Designing an antibody Fv against proteasome assembly chaperone 3

The target is proteasome assembly chaperone 3 from a yeast of the family Debaryomycetaceae, possibly just one domain of it. The site combines a C-terminal helix with a strand and loop near the N-terminus. All structures and binding effects here are computed, and only experiments could confirm them.

Target sequence: MTHLIEEININGIDYTIVITFNSKAHSKAPMSIYINQQGNQEMGDYIYTISSYSTYLNNSTNNDQIKSLNQLLVKKFNVPIFLNISGDIGTTSNVELFRSIVDLVEHSKSN

Starting Fv: VH: QVQLQESGPGLVEPSGTLSLTCAVSGGSKEYQRGWTWVRQTPGTGLEWIGEISYSGFTYYNPSLKSRVTISVDKSKNQFSLKLSSVIAADTAAYYCARSKSLSSSLAYWGQGTLVTVSS VL: DIQMTQSPSSLSASVGDRVSITCRASQNIRRNLNWYQQKPGKAPKLLINAASKLQSGVPSRVSGSGSGTDFTLTISSLQSEDFATYYCQQGYNNTWTFGQGTKVEIK

A model of the two together, with the target as the first chain:
Amino acid sequence: MTHLIEEININGIDYTIVITFNSKAHSKAPMSIYINQQGNQEMGDYIYTISSYSTYLNNSTNNDQIKSLNQLLVKKFNVPIFLNISGDIGTTSNVELFRSIVDLVEHSKSN
Amino acid sequence: QVQLQESGPGLVEPSGTLSLTCAVSGGSKEYQRGWTWVRQTPGTGLEWIGEISYSGFTYYNPSLKSRVTISVDKSKNQFSLKLSSVIAADTAAYYCARSKSLSSSLAYWGQGTLVTVSS
Amino acid sequence: DIQMTQSPSSLSASVGDRVSITCRASQNIRRNLNWYQQKPGKAPKLLINAASKLQSGVPSRVSGSGSGTDFTLTISSLQSEDFATYYCQQGYNNTWTFGQGTKVEIK
């Protein structure tokens, strides 16, 4: 199992991103992704997605941005994904988060 | 210490293609946000051209998007700029640059190379 | 397209002076504002990211402040090595833009 811990700046706000995944080729093991706005201690939104089906483990913001992002991630990585976002990602587009996550995972597999 | 060096022809004919390469050396294995090109003239100042991410996502200045291609060869630790159909206004100093870690700011710069568009 | 407007275009000051340069964004960019210093014949040097985060090796007399649309770079006691042109740059979206620059000249 590979564990990535990185700081990311989105729209001037610092986040800690934690990604846990199996780096072996053709692994079907779920990924876990945690994005925390630094200084935020609330659990936030927490979702599990497999194929096109999602179930909330916690839903503190009552919006679907996290679901839409996790659907993109599952399509990209083709494994089930636990995604937790703690903090305000505001109007930050899902594209920026998606790019950052994909870059980090692919960079780790090459290094 | 991350080091960047631009290379390529300093003179390009109008309607031709400007082609530059940036060699990246030194530094750590840490993730860098992407590979960036910037240009500068006394009249327009600094102008961001575009960026390519580690996974190949590209972002281009809308005013240049139809003429710009940025590519990266990770195995050679090199990235390139092609700007097609050049005109005199494309005469500038061209810089390659990179962000530190995940920052959206440009911490590492090449020394710059002047490209002149002239017949 | 987010326009960045710097003020003033140039200024003259003496060693020891406090100088301030402002940068205004055409829309709210939160804290996604970077400052660069450029000396003649050299590439720009990053001074500050995220509006106020000072880069390693940058003297503490240099500081940044602001959020939203209005940002300020301050040099609290100008030194001879601070003679340069200063640029702001927004990193809010995926189409970055720079201000037009402010030239700081020593009297």
């Amino acid at each position: 199992m590979t564990h990535l811990i990185e700081e990311i700046n989105i729209n001037g706000i610092d986040y800690t991103i934690v990604i846990t995944f199996n780096s072996k080729a053709h692994s079907k093991a779920p990924m876990s992704i945690y994005i925390n706005q630094q200084g935020n201690q609330e659990m936030g939104d927490y979702i599990y997605t497999i194929s096109s089906y999602s179930t909330y483990l916690n839903n503190s913001t009552n919006n679907d941005q996290i679901k839409s992002l996790n659907q993109l991630l599952v399509k990209k990585f083709n494994v089930p994904i636990f995604l937790n976002i703690s903090g305000d990602i505001g109007t930050t587009s899902n594209v920026e988060l998606f790019r950052s996550i994909v870059d980090l995972v692919e960079h780790s597999k090459s290094n | 210490q991350v080091q960047l060096q631009e290379s390529g022809p300093g003179l390009v004919e109008p309607s031709g293609t400007l082609s530059l390469t940036c060699a990246v050396s030194g530094g750590s294995k840490e993730y860098q946000r992407g590979w960036t090109w910037v240009r500068q003239t006394p009249g327009t100042g600094l102008e961001w051209i575009g960026e390519i991410s580690y996974s190949g996502f590209t972002y281009y200045n809308p005013s240049l998007k139809s003429r710009v291609t940025i590519s990266v060869d990770k195995s050679k630790n090199q990235f390139s700029l092609k700007l097609s159909s050049v005109i005199a206004a494309d005469t500038a100093a061209y810089y390659c640059a990179r962000s530190k870690s995940l920052s959206s700011s440009l911490a590492y710069w090449g020394q710059g190379t002047l490209v002149t568009v002239s017949s | 397209d987010i326009q960045m407007t710097q003020s003033p275009s140039s200024l003259s000051a003496s060693v020891g002076d406090r100088v301030s340069i402002t940068c205004r964004a055409s829309q709210n960019i939160r804290r996604n504002l970077n400052w660069y210093q450029q000396k003649p014949g050299k590439a720009p040097k990053l001074l500050i990211n995220a509006a106020s985060k000072l880069q390693s090796g940058v003297p503490s007399r240099v500081s940044g402040s602001g959020s939203g649309t209005d940002f300020t770079l301050t040099i609290s006691s100008l030194q001879s090595e601070d003679f340069a042109t200063y640029y702001c740059q927004q990193g809010y979206n995926n189409t970055w833009t720079f201000g037009q620059g402010t030239k700081v000249e020593i009297k």

Binder residues are marked HC (heavy chain) or LC (light chain), and unmarked residues belong to the target. Numbering runs sequentially along each chain. At the start, CDR-H1 and CDR-H2 lie along the helix from E96 to S110, CDR-H3 touches strand residues E7 and I8, and the light chain meets the loop at N11 and G12. Each variant is compared with the parent, the best design so far.

Variant 1. According to the prediction, HC E30→D + HC E51→G binds far worse than the parent. No reliable pose emerges, so only the old contacts can guide us. HC E30 merely grazes H107, but HC E51 forms a salt bridge with R99, which glycine cannot supply. That loss is a plausible cause, though the replacements are not tested separately.

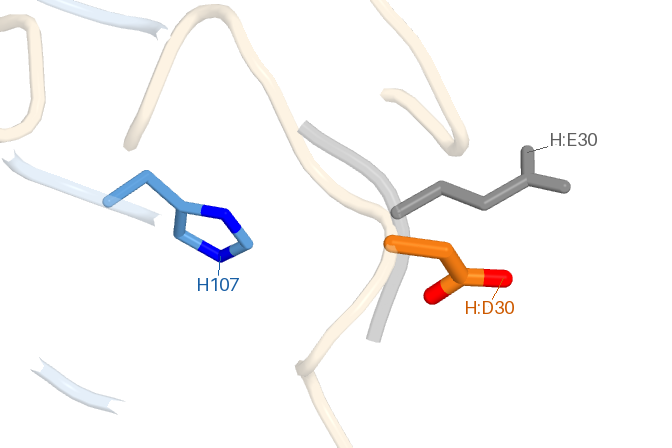
HC E30→D beside target H107, with the old side chain gray, the new one orange and the target blue. Throughout, dashed lines are the polar contacts of just the one model drawn; the description keeps to bonds found in a majority of the models.

Variant 2. Summed up briefly, the forecast for HC Y54→I + LC N32→G is far worse. In the parent, HC Y54 rests against D103, E106 and H107 and hydrogen-bonds to S110, while LC N32 bonds to the backbone of N11 and G12. Both replacements remove polar groups, at opposite ends of the site, and the variant cannot be placed with confidence.

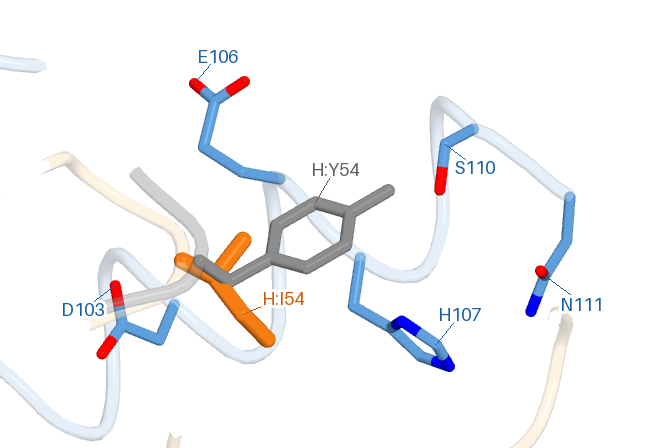
HC Y54→I with target D103, E106, H107, S110 and N111.

Variant 3. The binder with HC K29→M + HC Y31→D + HC L102→A should bind far less avidly than the parent, and it has no dependable pose. HC K29 bonds to H107 through its backbone, which methionine could also do. The other replacements look costlier: aspartate puts a negative charge where HC Y31 bonds to D103 and covers L104 and H107, and alanine shortens the leucine lying against E7 and I8.

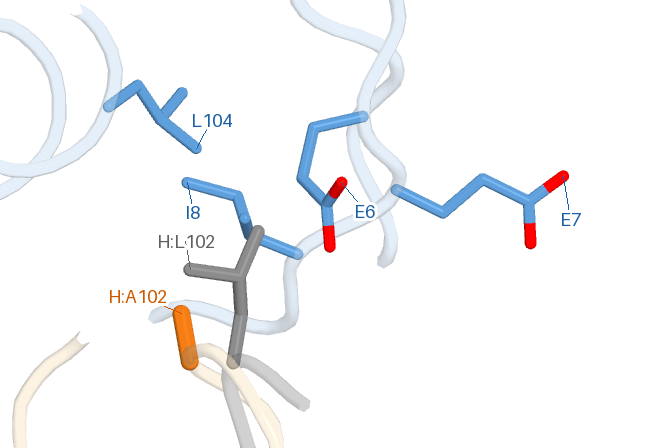
HC L102→A with target E6, E7, I8 and L104.

Variant 4. With HC S55→T + HC F57→Y + LC K53→G included, the binder is expected to fall far short of the parent. HC S55 hydrogen-bonds to D103 and E106, HC F57 lies over F98, R99 and V102, and LC K53 makes no lasting contact. An extra methyl or hydroxyl might crowd this part of the helix, but without a trustworthy pose the cause stays open.

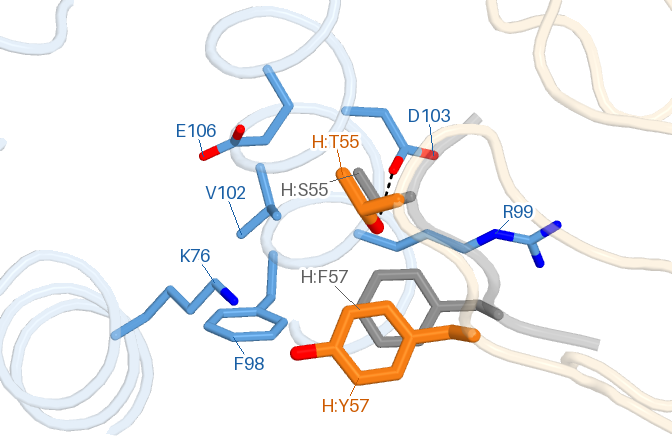
HC S55→T + HC F57→Y with target residues including F98, R99, V102, D103 and E106.

Variant 5. For predicted binding, HC S53→W is beneficial, and the variant becomes the parent. The serine's hydrogen bond to D103 gives way to an indole ring resting on both R99 and D103. HC Y54 gains a backbone bond to D103 and HC Y59 a bond to R99, while HC K29 loses its bond to H107. Broader coverage of the helix probably outweighs the losses.

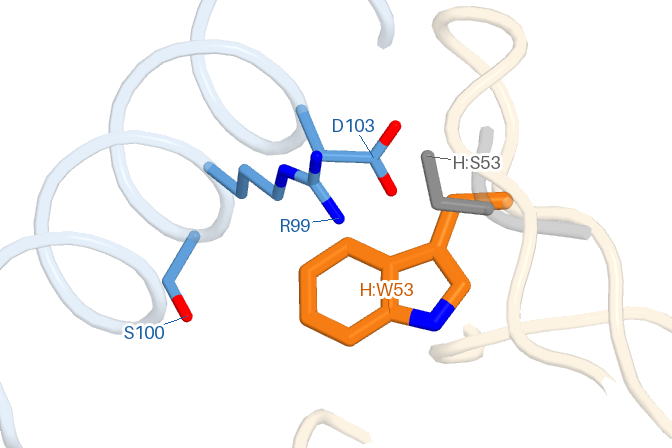
HC S53→W with target R99, S100 and D103.

Variant 6. The prediction has HC E30→S + HC Q32→F + LC T95→P binding worse than the parent. HC S30 only brushes H107, the new phenylalanine only brushes D103 and H107, and the proline has no steady contact. Elsewhere LC R30 gains a salt bridge to D88, but LC N32 loses its bonds to the N11 and G12 backbone, and HC S101 its bond to E6. The cost may therefore be indirect.

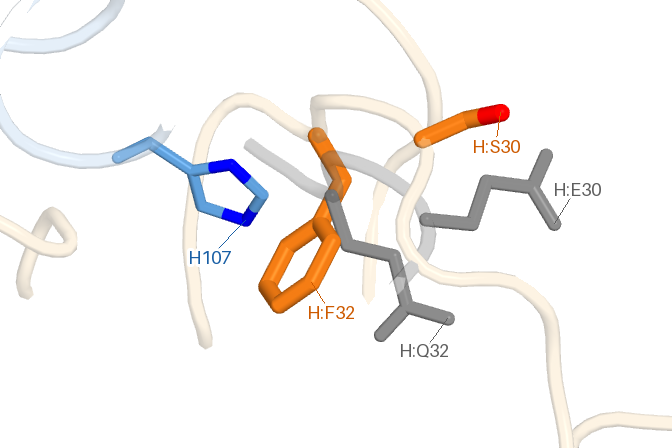
HC E30→S + HC Q32→F beside target H107.

Variant 7. In a word, the computed verdict on HC E30→S + HC Q32→F is worse. The decline thus occurs without the proline as well. HC F32 now rests on H107, where glutamine made no stable contact, and HC S30 remains marginal. These contacts do not explain the result.

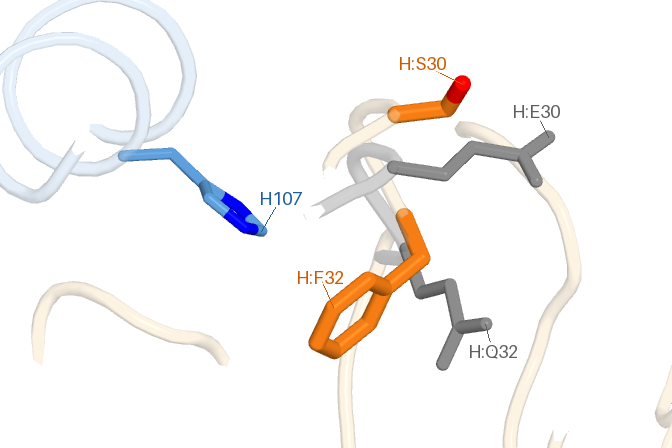
HC E30→S + HC Q32→F near target H107.

Variant 8. The binder with HC Q32→F + HC L106→F should bind more avidly than the parent, and both replacements are carried forward. Neither position touches the target steadily, before or after. Contacts shift nearby: HC L102 trades S100 and L104 for E7, and LC N32 settles against G12. The rings may influence how the loops sit, but neither can be credited alone.

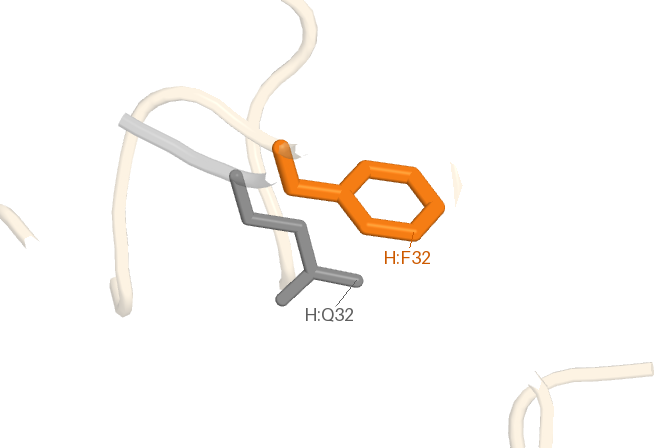
HC Q32→F, with no target residue close enough to draw.

Variant 9. As long as it carries HC F57→K, the binder is predicted to trail the parent badly, and no convincing pose is found. Phenylalanine lies against R99 and V102. Lysine removes that flat, nonpolar surface and brings a positive charge near the arginine, and either effect could hurt.

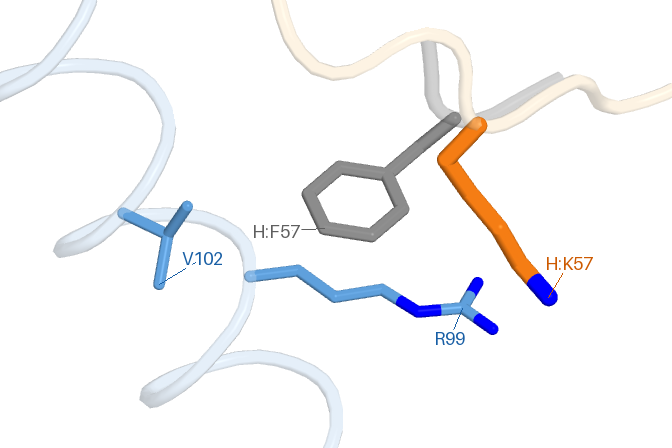
HC F57→K laid onto the parent's pose, with target R99 and V102.

Variant 10. In the model, HC E30→S + HC W53→S + LC Y92→L is beneficial for binding, giving a new parent. HC S30 now makes a backbone hydrogen bond to H107, and the restored HC S53 bonds to D103 again. LC L92 keeps the backbone bond to G12 without the tyrosine's packing. CDR-H1 engages more of the helix end: HC K29 reaches N111, HC F32 meets H107, and HC Y31 leaves D103 and gains S108. The credit belongs to the set. Note that HC E30→S also appears in variants 6 and 7, so its context may matter.

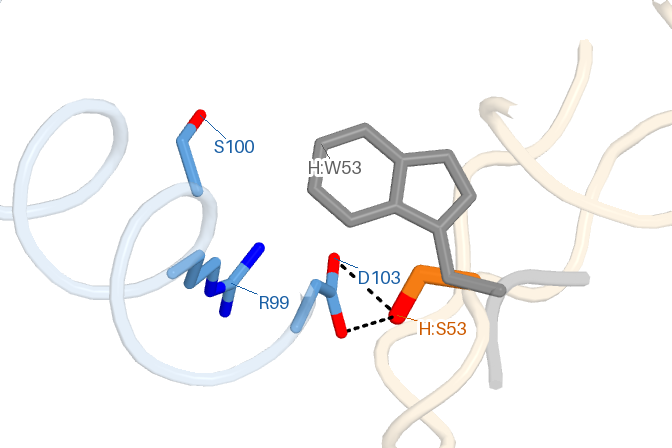
HC W53→S with target R99, S100 and D103.

Variant 11. According to the prediction, HC Y31→A + HC S53→K + LC N94→Y binds far worse than the parent, with no reliable pose. HC Y31 spans strand and helix, touching E6, L104, H107, S108 and N111, a reach alanine cannot match. The other replacements disturb the hydrogen bonds from HC S53 to D103 and from LC N94 to E96. Any of these could contribute.

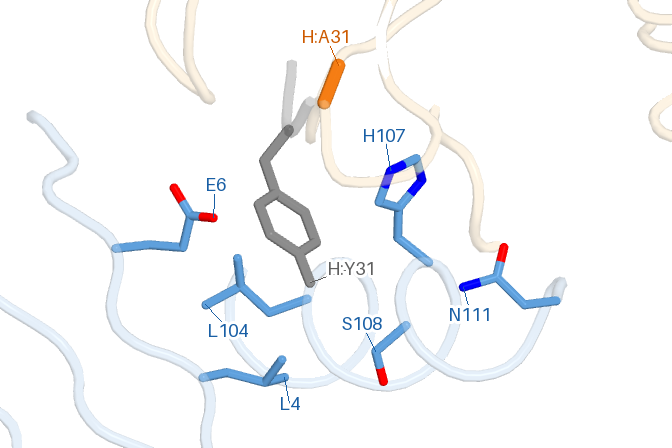
HC Y31→A with target L4, E6, L104, H107, S108 and N111.

Variant 12. The short forecast for HC S55→V + HC L102→M + LC N32→V is far worse. HC V55 packs against V102, D103 and E106 and keeps the backbone bond to D103, but lacks the hydroxyl that also bonded there. LC V32 still touches G12 but loses the bonds to N9 and G12, and HC M102 loses the backbone pairing with N9. The added nonpolar contact apparently does not repay the lost hydrogen bonds.

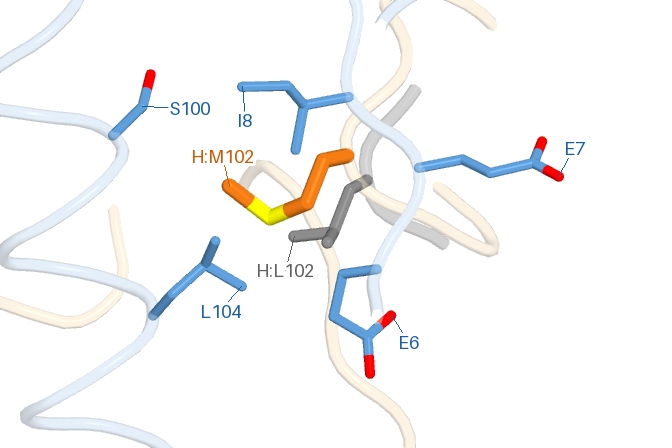
HC L102→M with target E6, E7, I8, S100 and L104.

Variant 13. The binder with HC L102→M alone should bind far less avidly than the parent. Leucine sits against E6 and I8 while its backbone pairs with N9. Methionine contacts I8 and L104 instead, and the pairing disappears, along with the bonds from HC R33 to N9 and from HC Y59 to R99. Leucine's compact, branched shape probably holds CDR-H3 in register with the strand.

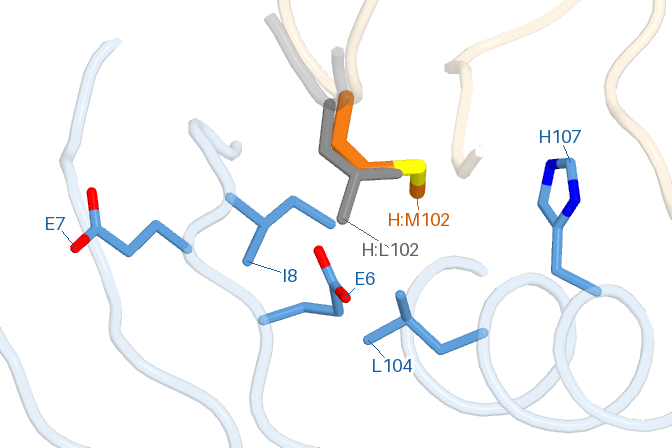
HC L102→M with target E6, E7, I8, L104 and H107.

Variant 14. With HC S53→D + HC F57→D included, the binder is expected to underperform the parent by a wide margin, and it cannot be positioned confidently. Both parent residues contact D103, so the new carboxylates would face a like charge. The ring covering R99 and V102 is also gone, and any attraction to R99 seems too little to compensate.

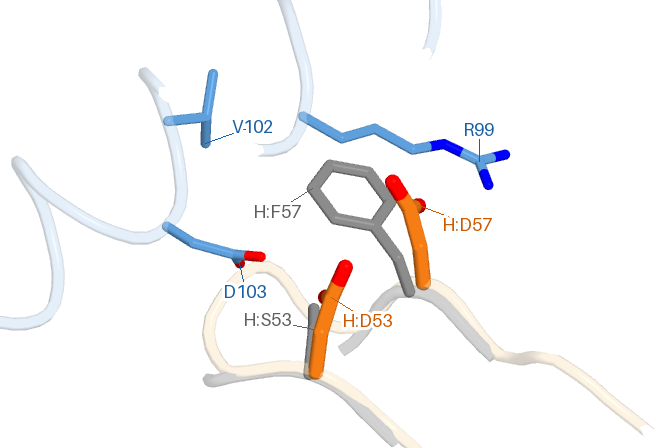
HC S53→D + HC F57→D laid onto the parent's pose, with target R99, V102 and D103.

Variant 15. For predicted binding, HC S55→G + HC F57→L + HC L102→Y is very harmful. The pose shifts. HC G55 retains only the backbone bond to D103, and HC L57 touches R99 but no longer V102 or D103. HC Y102 keeps I8 and reaches S100 and D103, bonding to the latter, but gives up the N9 pairing. As with methionine, the loop seems to lose its register on the strand.

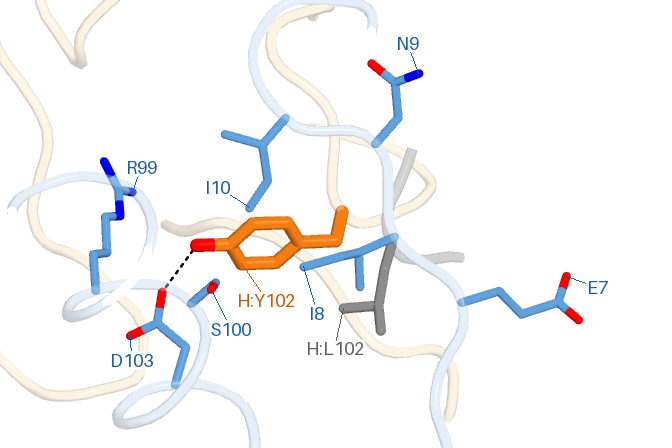
HC L102→Y with target residues including I8, N9, S100 and D103.

Variant 16. The prediction puts HC Y54→N far below the parent. Tyrosine lies along E106 and H107 and hydrogen-bonds to S110, whereas asparagine keeps only H107. More distant bonds go too, from HC R33 to N9 and from HC Y59 to E96. Polarity alone seems insufficient here, and the ring's length and surface probably matter.

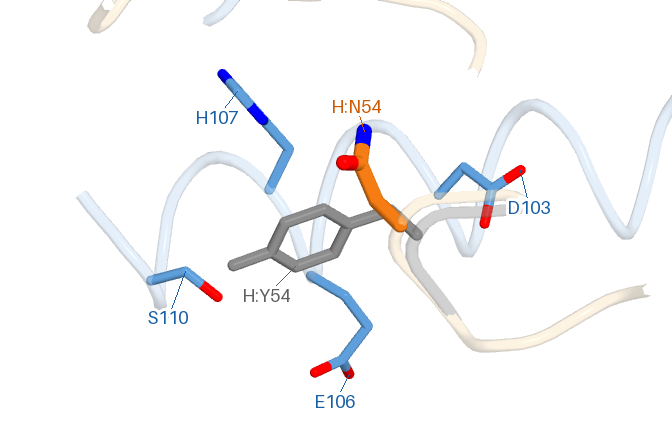
HC Y54→N with target D103, E106, H107 and S110.

Variant 17. Put briefly, the computed outcome for HC F57→S is far worse, with no dependable pose. Serine is too small to cover R99, V102 and D103 as phenylalanine does. Since it is uncharged, the result suggests that losing the ring could also account for the lysine result in variant 9.

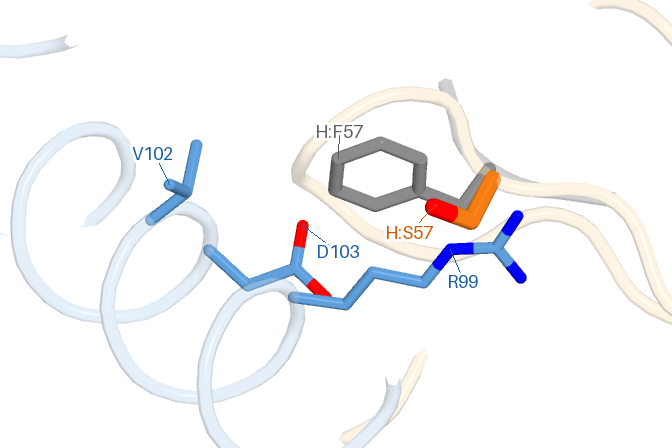
HC F57→S laid onto the parent's pose, with target R99, V102 and D103.

The best design overall is variant 10, which has a confidently modelled interface and is predicted to bind far better than the start. It carries HC E30→S + HC Q32→F + HC L106→F + LC Y92→L, with HC S53 restored.

Final Fv: VH: QVQLQESGPGLVEPSGTLSLTCAVSGGSKSYFRGWTWVRQTPGTGLEWIGEISYSGFTYYNPSLKSRVTISVDKSKNQFSLKLSSVIAADTAAYYCARSKSLSSSFAYWGQGTLVTVSS VL: DIQMTQSPSSLSASVGDRVSITCRASQNIRRNLNWYQQKPGKAPKLLINAASKLQSGVPSRVSGSGSGTDFTLTISSLQSEDFATYYCQQGLNNTWTFGQGTKVEIK

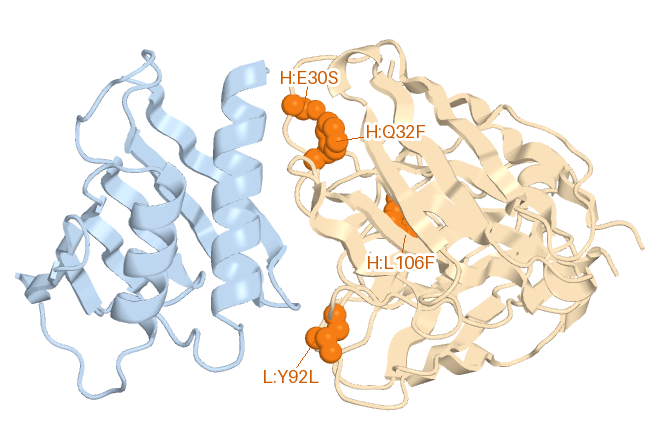
The final complex, with the target pale blue, the binder pale orange and the side chains that differ from the start as orange spheres.

The predictions favor a binder that holds the helix and the strand together. Single replacements give the clearest evidence, supporting phenylalanine at HC 57 over R99, V102 and D103, tyrosine at HC 54 reaching S110, and leucine at HC 102 against I8, with its backbone paired to N9. Combined replacements suggest, less firmly, keeping a large aromatic at HC 31 near L104 and H107, a serine hydroxyl at HC 55 for D103, and asparagine at LC 32 for N9 and G12. HC 53 accepts serine or tryptophan, depending on context. The models argue against shrinking the contacting aromatics, lengthening HC L102, putting charges at HC 53 or HC 57, and trading hydrogen bonds for nonpolar bulk at HC 55 and LC 32.